# Fitting a minibinder to a putative pre-16S rRNA nuclease

How can a small helical protein cover an oily surface without stranding the polar groups around it? That was the problem posed by this putative pre-16S rRNA nuclease from Bacteroidota, where nonpolar helix faces lie beside charged side chains and a short strand. The structures were computed, as was each verdict on whether binding rose, fell or held; nothing was measured.

The target, possibly one domain of the full protein: MGIFLALDYGEKRTGLAVTDINKIIASGLTALSTIEVIPYLIKYCEKNFIEKIIIGYPKKYNNTESQVETKIKDFIKKLNLSLPKIPVVRHDERFTSKIASNVILESGVGKRKRQDKLLVDKVSATILLQSYLYTRNNI

The starting 63-residue binder: DEEEEEKEEAKKMEKEAVKQLYAPHRLFIRIKEKGLYNKEIGERYLKETIKLLVLREIARALQ

Structure prediction before any mutation:
Amino acid sequence: MGIFLALDYGEKRTGLAVTDINKIIASGLTALSTIEVIPYLIKYCEKNFIEKIIIGYPKKYNNTESQVETKIKDFIKKLNLSLPKIPVVRHDERFTSKIASNVILESGVGKRKRQDKLLVDKVSATILLQSYLYTRNNI
Amino acid sequence: DEEEEEKEEAKKMEKEAVKQLYAPHRLFIRIKEKGLYNKEIGERYLKETIKLLVLREIARALQ
Repeated sequence: MGIFLALDYGEKRTGLAVTDINKIIASGLTALSTIEVIPYLIKYCEKNFIEKIIIGYPKKYNNTESQVETKIKDFIKKLNLSLPKIPVVRHDERFTSKIASNVILESGVGKRKRQDKLLVDKVSATILLQSYLYTRNNI
Repeated sequence: DEEEEEKEEAKKMEKEAVKQLYAPHRLFIRIKEKGLYNKEIGERYLKETIKLLVLREIARALQ
């Protein structure tokens, strides 16, 4: 019925991607300061029906991983309060993130564009969402 | 000028990526329906799909 939306959560910045209505292909939507995400989604939902929100896991395993995951869980609590009718699921896509990084390097795009945080954030969210679609359709 | 030529090239790249995303996905679905699918084939198509998605986002950013 509606679309899926993925959040590639970062402490400071979050990438957003959405599917088409048939849930075949993911596309980058935008990248935002993380504090802006929930207000953005509330407004986005005025014109768009989000059936499900997908949120990834922290990208790096290190001593601070529990702190980042705690912040993600707090964000999800706030998200559920603001948009209580939309289910939130977690998806682990760390395998596909490496492929995305290699393709960006191989594309021949200039160094300045490869360092464009908006591009990187949108690509990461798109890959997260497409990985989820692949897993959903193969199970 | 050179910037305008880059934008036109990016538009062509985006159109080509979109065109390539949908046809291979239909073939992949047919492979699954005929029972010819396995995990290795599925992962290969996911990798190729990811490459096309990245190229599309790059092309969109260059416009």

Each step mutated the template, the best design up to that point, and was compared with it.

## 1. Position 21

With glutamate in place of Leu21, the binder was predicted to be a looser partner. Leucine, in the binder's first helix, had rested against the target's Ile25, and the variant could not be placed with confidence. A charged carboxylate probably made a poor cover for that hydrocarbon side chain.

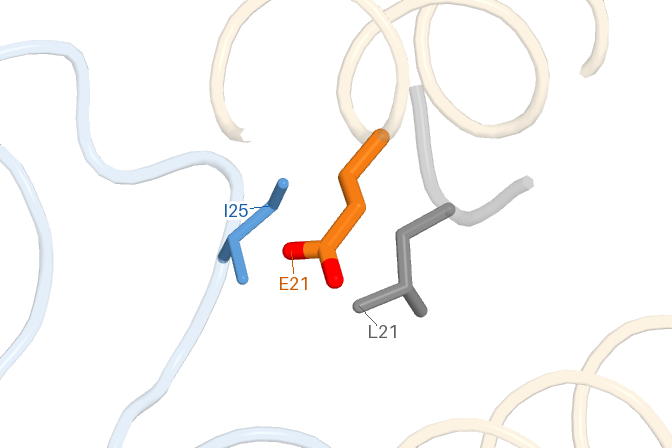
Glutamate in place of Leu21 near the target's Ile25, with the old side chain gray, the new one orange and target residues blue. Throughout, dashed lines are the polar contacts of just the one model drawn; only those that persist from model to model count as bonds in the text.

## 2. Positions 50 and 60

Two mutations were made in the second helix: glutamine in place of Ile50 and asparagine in place of Arg60. Predicted binding declined, leaving no reliable model of the complex. Isoleucine had nestled among the target's Thr96, Ile99, Ala100 and Ile127, while arginine had hydrogen-bonded to its Gly28 backbone. Burying a polar amide or shortening the donor could each have been costly.

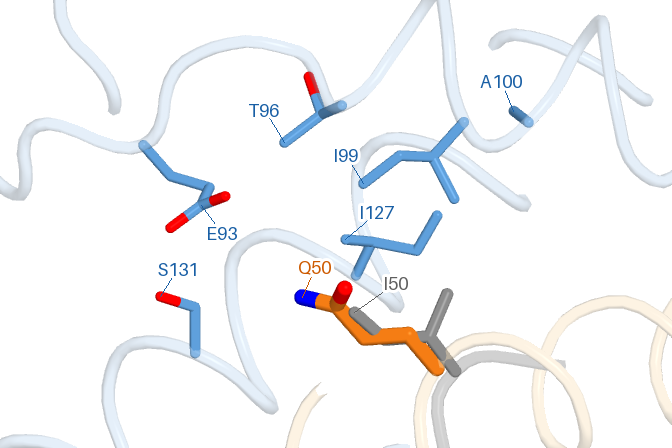
Glutamine in place of Ile50, with the target's Thr96, Ile99, Ala100 and Ile127.

## 3. Position 43

Valine in place of Glu43 was a non-event for predicted binding, so it was not kept. Either side chain only grazed the target's Tyr134, which suggests that its charge mattered little. The binder's Tyr37 picked up a contact with the target's Ile139, to no evident benefit.

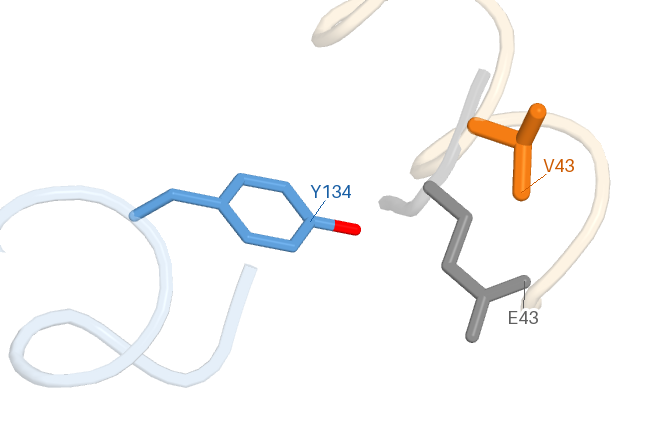
Valine in place of Glu43, beside the target's Tyr134.

## 4. Position 32

Given isoleucine in place of Lys32, the target was expected to find the binder an unchanged partner. The first-helix lysine had hydrogen-bonded to the backbone of the target's Asn137, which isoleucine merely brushed. Peripheral hydrogen bonds compete with water, and this one was apparently worth little.

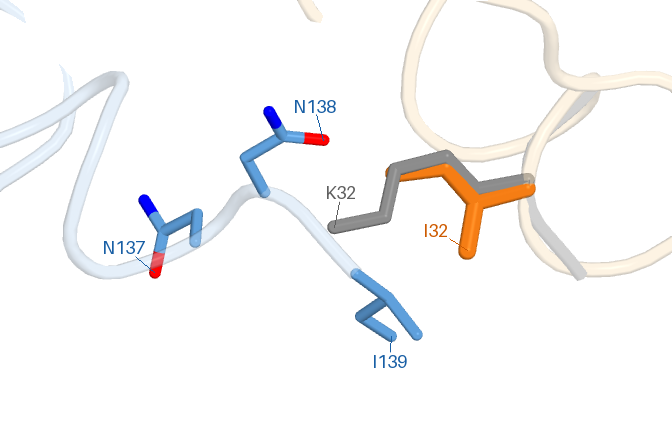
Isoleucine in place of Lys32, with the target's Asn137, Asn138 and Ile139.

## 5. Positions 54 and 60

The next change put lysine in place of Val54 and tyrosine in place of Arg60. Predicted binding fell steeply, and the binder's position became uncertain. Valine had lain against the target's Val103 and Ile104, unwelcoming neighbors for a charge. Arginine's bond to the target's Gly28 was also at stake, so the blame could not be divided.

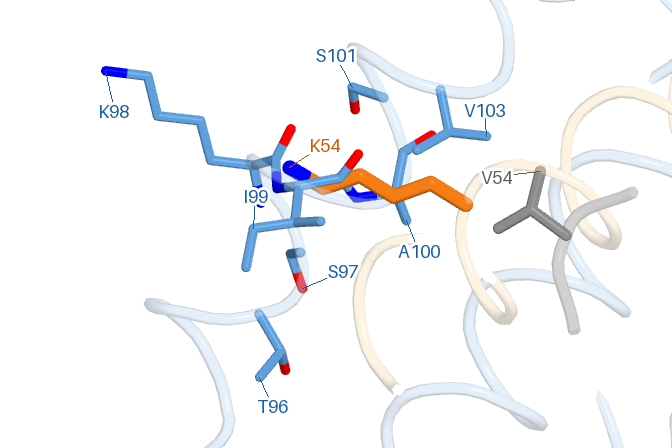
Lysine in place of Val54, laid onto the earlier design's pose, with the target's Ile99, Ala100 and Val103.

## 6. Positions 22 and 28

Alanine in place of Tyr22, together with glutamate in place of Phe28, was computed to be about neutral. Alanine gave up the ring's packing against the target's Ile24 and Ile25, while position 28 stayed at the fringe of the target's Asn138. Neither first-helix ring seemed indispensable, and the template stood.

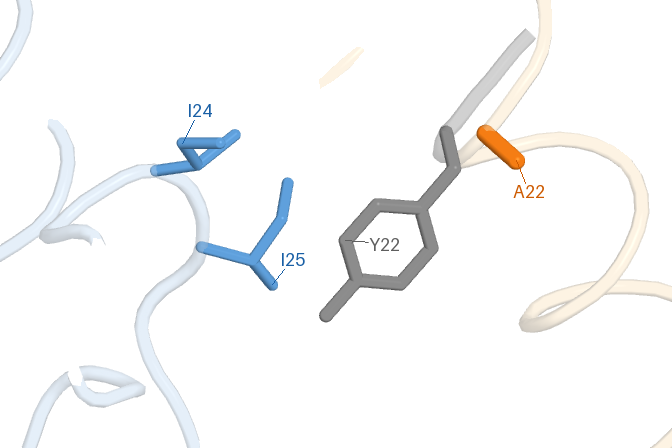
Alanine in place of Tyr22, with the target's Ile24 and Ile25.

## 7. Positions 53 and 60

Arginine in place of Leu53 and histidine in place of Arg60 made a far looser partner in the prediction. Leucine had fitted against the target's Thr126 and Gln130; the variant gave no trustworthy arrangement. A long, charged side chain may have crowded that spot, or histidine may have fallen short of the target's Gly28.

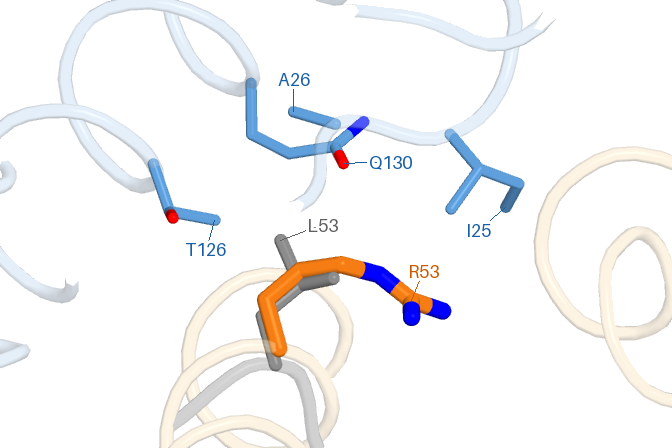
Arginine in place of Leu53, with the target's Ile25, Ala26, Thr126 and Gln130.

## 8. Position 56

The binder received tryptophan in place of Arg56, and predicted binding hardly moved. Arginine had hydrogen-bonded to the target's Ala26 backbone and to Ser27, also leaning on the serine. Tryptophan made no lasting contact. Elsewhere, the binder's Tyr22 gained packing on the target's Asp20 and a hydrogen bond to its Asn22, perhaps compensating, while the binder's Arg60 neared the target's similarly charged Lys122.

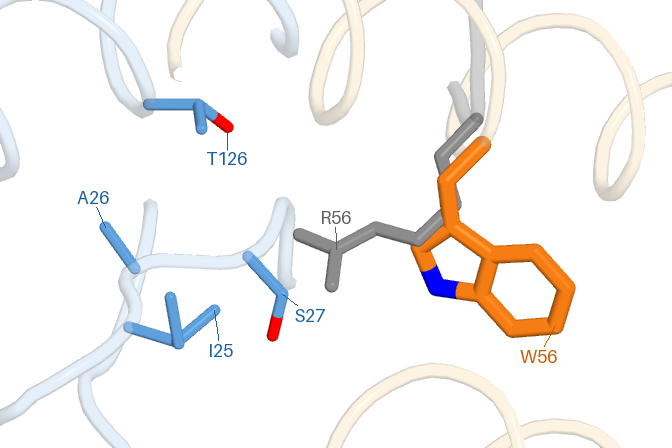
Tryptophan in place of Arg56, with the target's Ile25, Ala26, Ser27 and Thr126.

## 9. Position 61

Aspartate in place of Ala61 counted as neither gain nor loss for modelled binding. Alanine, near the end of the second helix, had skimmed the target's Lys113 and Leu119, whereas aspartate settled against Leu119. Closer contact need not help when it pairs a carboxylate with a hydrocarbon.

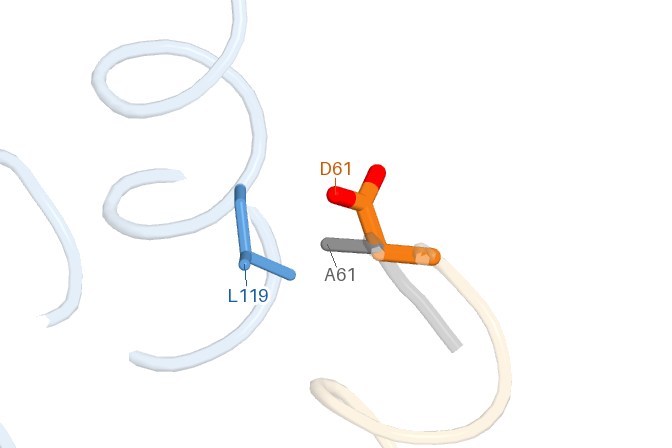
Aspartate in place of Ala61, beside the target's Leu119.

## 10. Positions 50 and 56

With valine in place of Ile50 and asparagine in place of Arg56, the target was predicted to hold the binder far more loosely. No dependable pose emerged. The smaller valine might have underfilled the nonpolar patch around the target's Ile99 and Ile127, but arginine's contacts with the target's strand were disturbed too, so the cause stayed open.

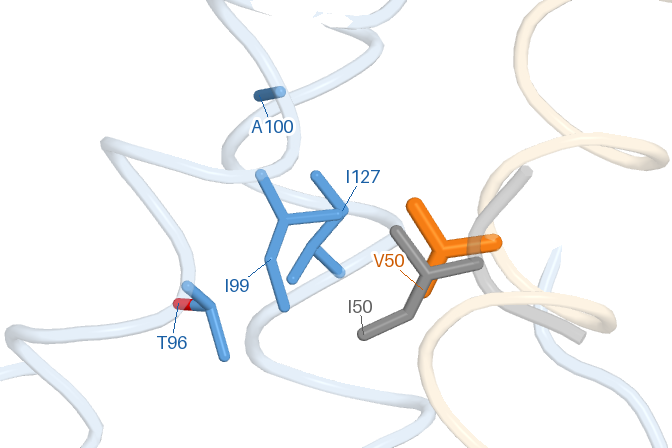
Valine in place of Ile50, with the target's Thr96, Ile99, Ala100 and Ile127.

## 11. Position 60

A single mutation, glutamate in place of Arg60, brought a decline in predicted binding. The complex could no longer be modelled confidently. Arginine can donate a hydrogen bond to a backbone carbonyl, such as that of the target's Gly28, and a carboxylate cannot, which may have been part of the cost.

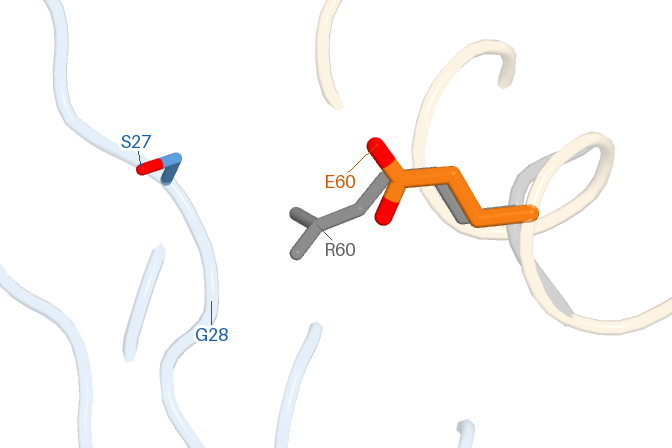
Glutamate in place of Arg60, with the target's Ser27 and Gly28.

## 12. Position 62

Phenylalanine in place of Leu62 made no real difference to expected binding. Both side chains lay against the target's Lys113. At this tip of the binder, a larger ring apparently found nothing more to grip.

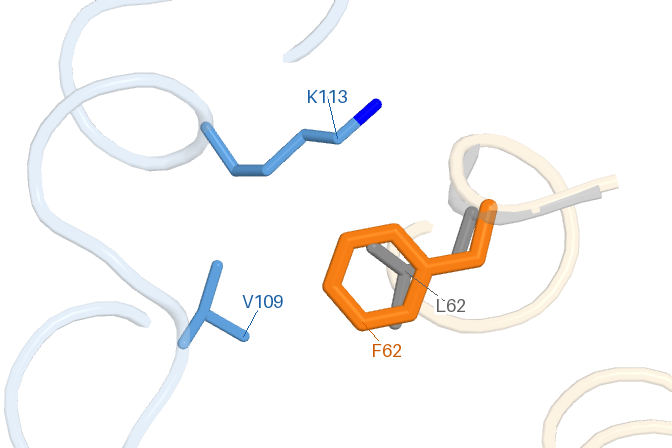
Phenylalanine in place of Leu62, with the target's Val109 and Lys113.

## 13. Position 47

Tyrosine in place of Lys47 made the binder a tighter partner, according to the prediction. Lysine, in the second helix, had scarcely reached the target's Ile99, but tyrosine lay across both Ile99 and Val103. Its broad ring probably shielded nonpolar surface that the flexible lysine had left exposed. This variant became the template.

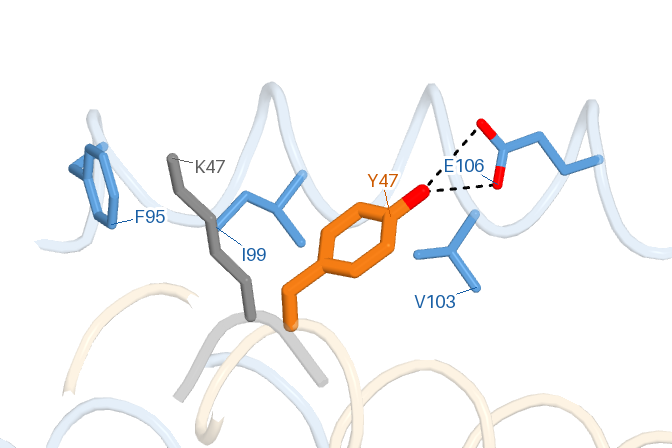
Tyrosine in place of Lys47, with the target's Phe95, Ile99, Val103 and Glu106.

## 14. Positions 39 and 60

Leucine in place of Lys39 and lysine in place of Arg60 were introduced together, and predicted binding declined. Position 39 stayed clear of the target, and Lys60 preserved the bond to the target's Gly28. The binder's Arg56 lost its hydrogen bond to the target's Ser27, while the binder's Gly42 backbone gained one to the target's Tyr134. These small shifts did not clearly explain the decline.

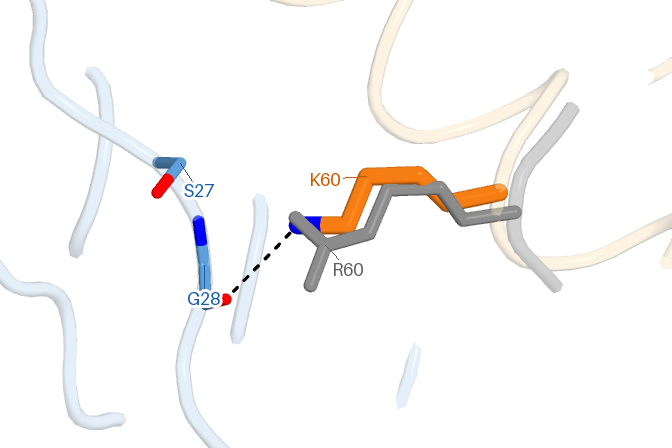
Lysine in place of Arg60, with the target's Ser27 and Gly28.

## 15. Position 56

Methionine in place of Arg56 was a large loss for predicted binding, and the binder found no convincing position. Methionine could not reproduce arginine's hydrogen bonds to the target's strand. Yet tryptophan had abandoned them without penalty on the earlier template, so those bonds alone did not explain the result.

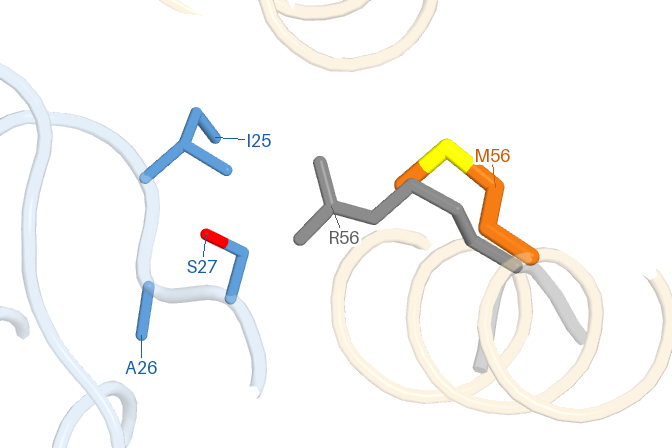
Methionine in place of Arg56, with the target's Ile25, Ala26 and Ser27.

## 16. Positions 24 and 50

Offered glutamate in place of Pro24 and leucine in place of Ile50, the target was predicted to find a far tighter partner. In the template, isoleucine had touched the target's Ile99, Val103 and Ile127. Leucine kept Val103 and Ile127 but traded Ile99 for Ala100 and Gln130. The binder's Tyr47 now reached the target's Glu106, and its Gly42 backbone bonded to the target's Tyr134. Against that, the binder's Tyr22 lost a hydrogen bond to the target's Asp20, and its Arg60 approached the target's Lys122.

Leucine's different branching may have suited the patch. Position 24 had no steady contact with the target before or after, but removing a proline could have steadied the first helix. Neither mutation was tested alone, and both were carried into the new template.

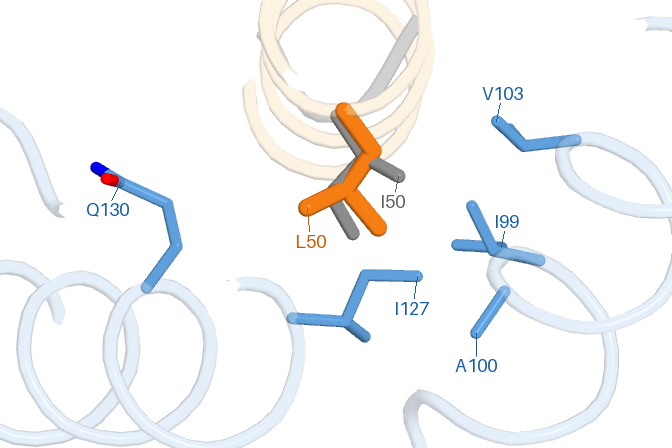
Leucine in place of Ile50, with the target's Ile99, Ala100, Val103, Ile127 and Gln130.

## 17. Position 57

The change was glutamine in place of Glu57, and predicted binding stayed about level. Glutamine still lay against the target's Val123 but lost the hydrogen bond to its Gly28 backbone. Other shifts may have offset this: the binder's Tyr22 regained its bond to the target's Asp20, its Ala61 met the target's Asp116, and its Arg60 drew away from the target's Lys122. The mutation was not kept.

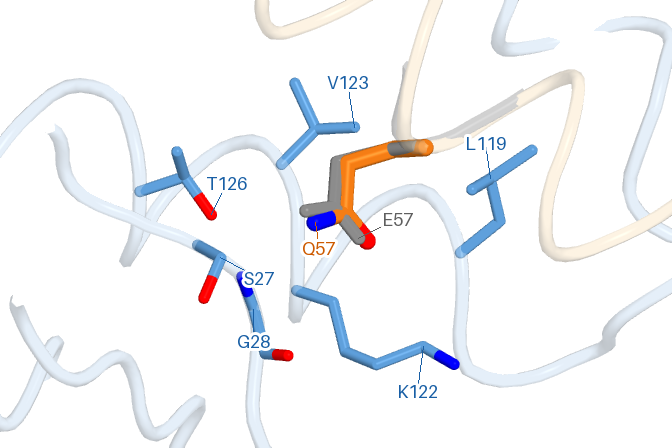
Glutamine in place of Glu57, with the target's Gly28, Lys122 and Val123.

## What this target wants

The best design came from step 16. It carried Glu24, Tyr47 and Leu50, had a confidently modelled interface, and was predicted to bind far better than the start.

Its sequence: DEEEEEKEEAKKMEKEAVKQLYAEHRLFIRIKEKGLYNKEIGERYLYETLKLLVLREIARALQ

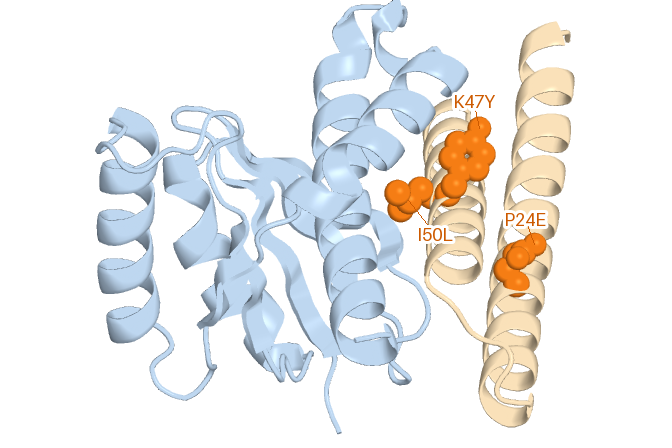
The whole final complex, with the target pale blue, the binder pale orange and side chains that differ from the start as orange spheres.

The predictions favored a largely nonpolar face on the binder's second helix. Leu46, Leu50, Leu53, Val54 and Ile58 covered the target's helices, and Tyr47 lay across the target's Ile99 and Val103 while hydrogen-bonding to its Glu106. Leucine at 50 was favored in company with glutamate at 24. In the first helix, the predictions preferred leucine to glutamate at position 21, against the target's Ile25.

Beside the target's strand, they favored keeping arginine at binder positions 56 and 60. Every variant lacking Arg60 scored worse, although only glutamate was tested alone, and position 56 tolerated tryptophan but not methionine. The substitutions tried at 22, 28, 32, 43, 57, 61 and 62 changed little.

Polar or charged residues at 50, 53 and 54, and the smaller valine at 50, appeared only in double mutants predicted to bind more weakly. They are best avoided, though their individual costs remain unknown.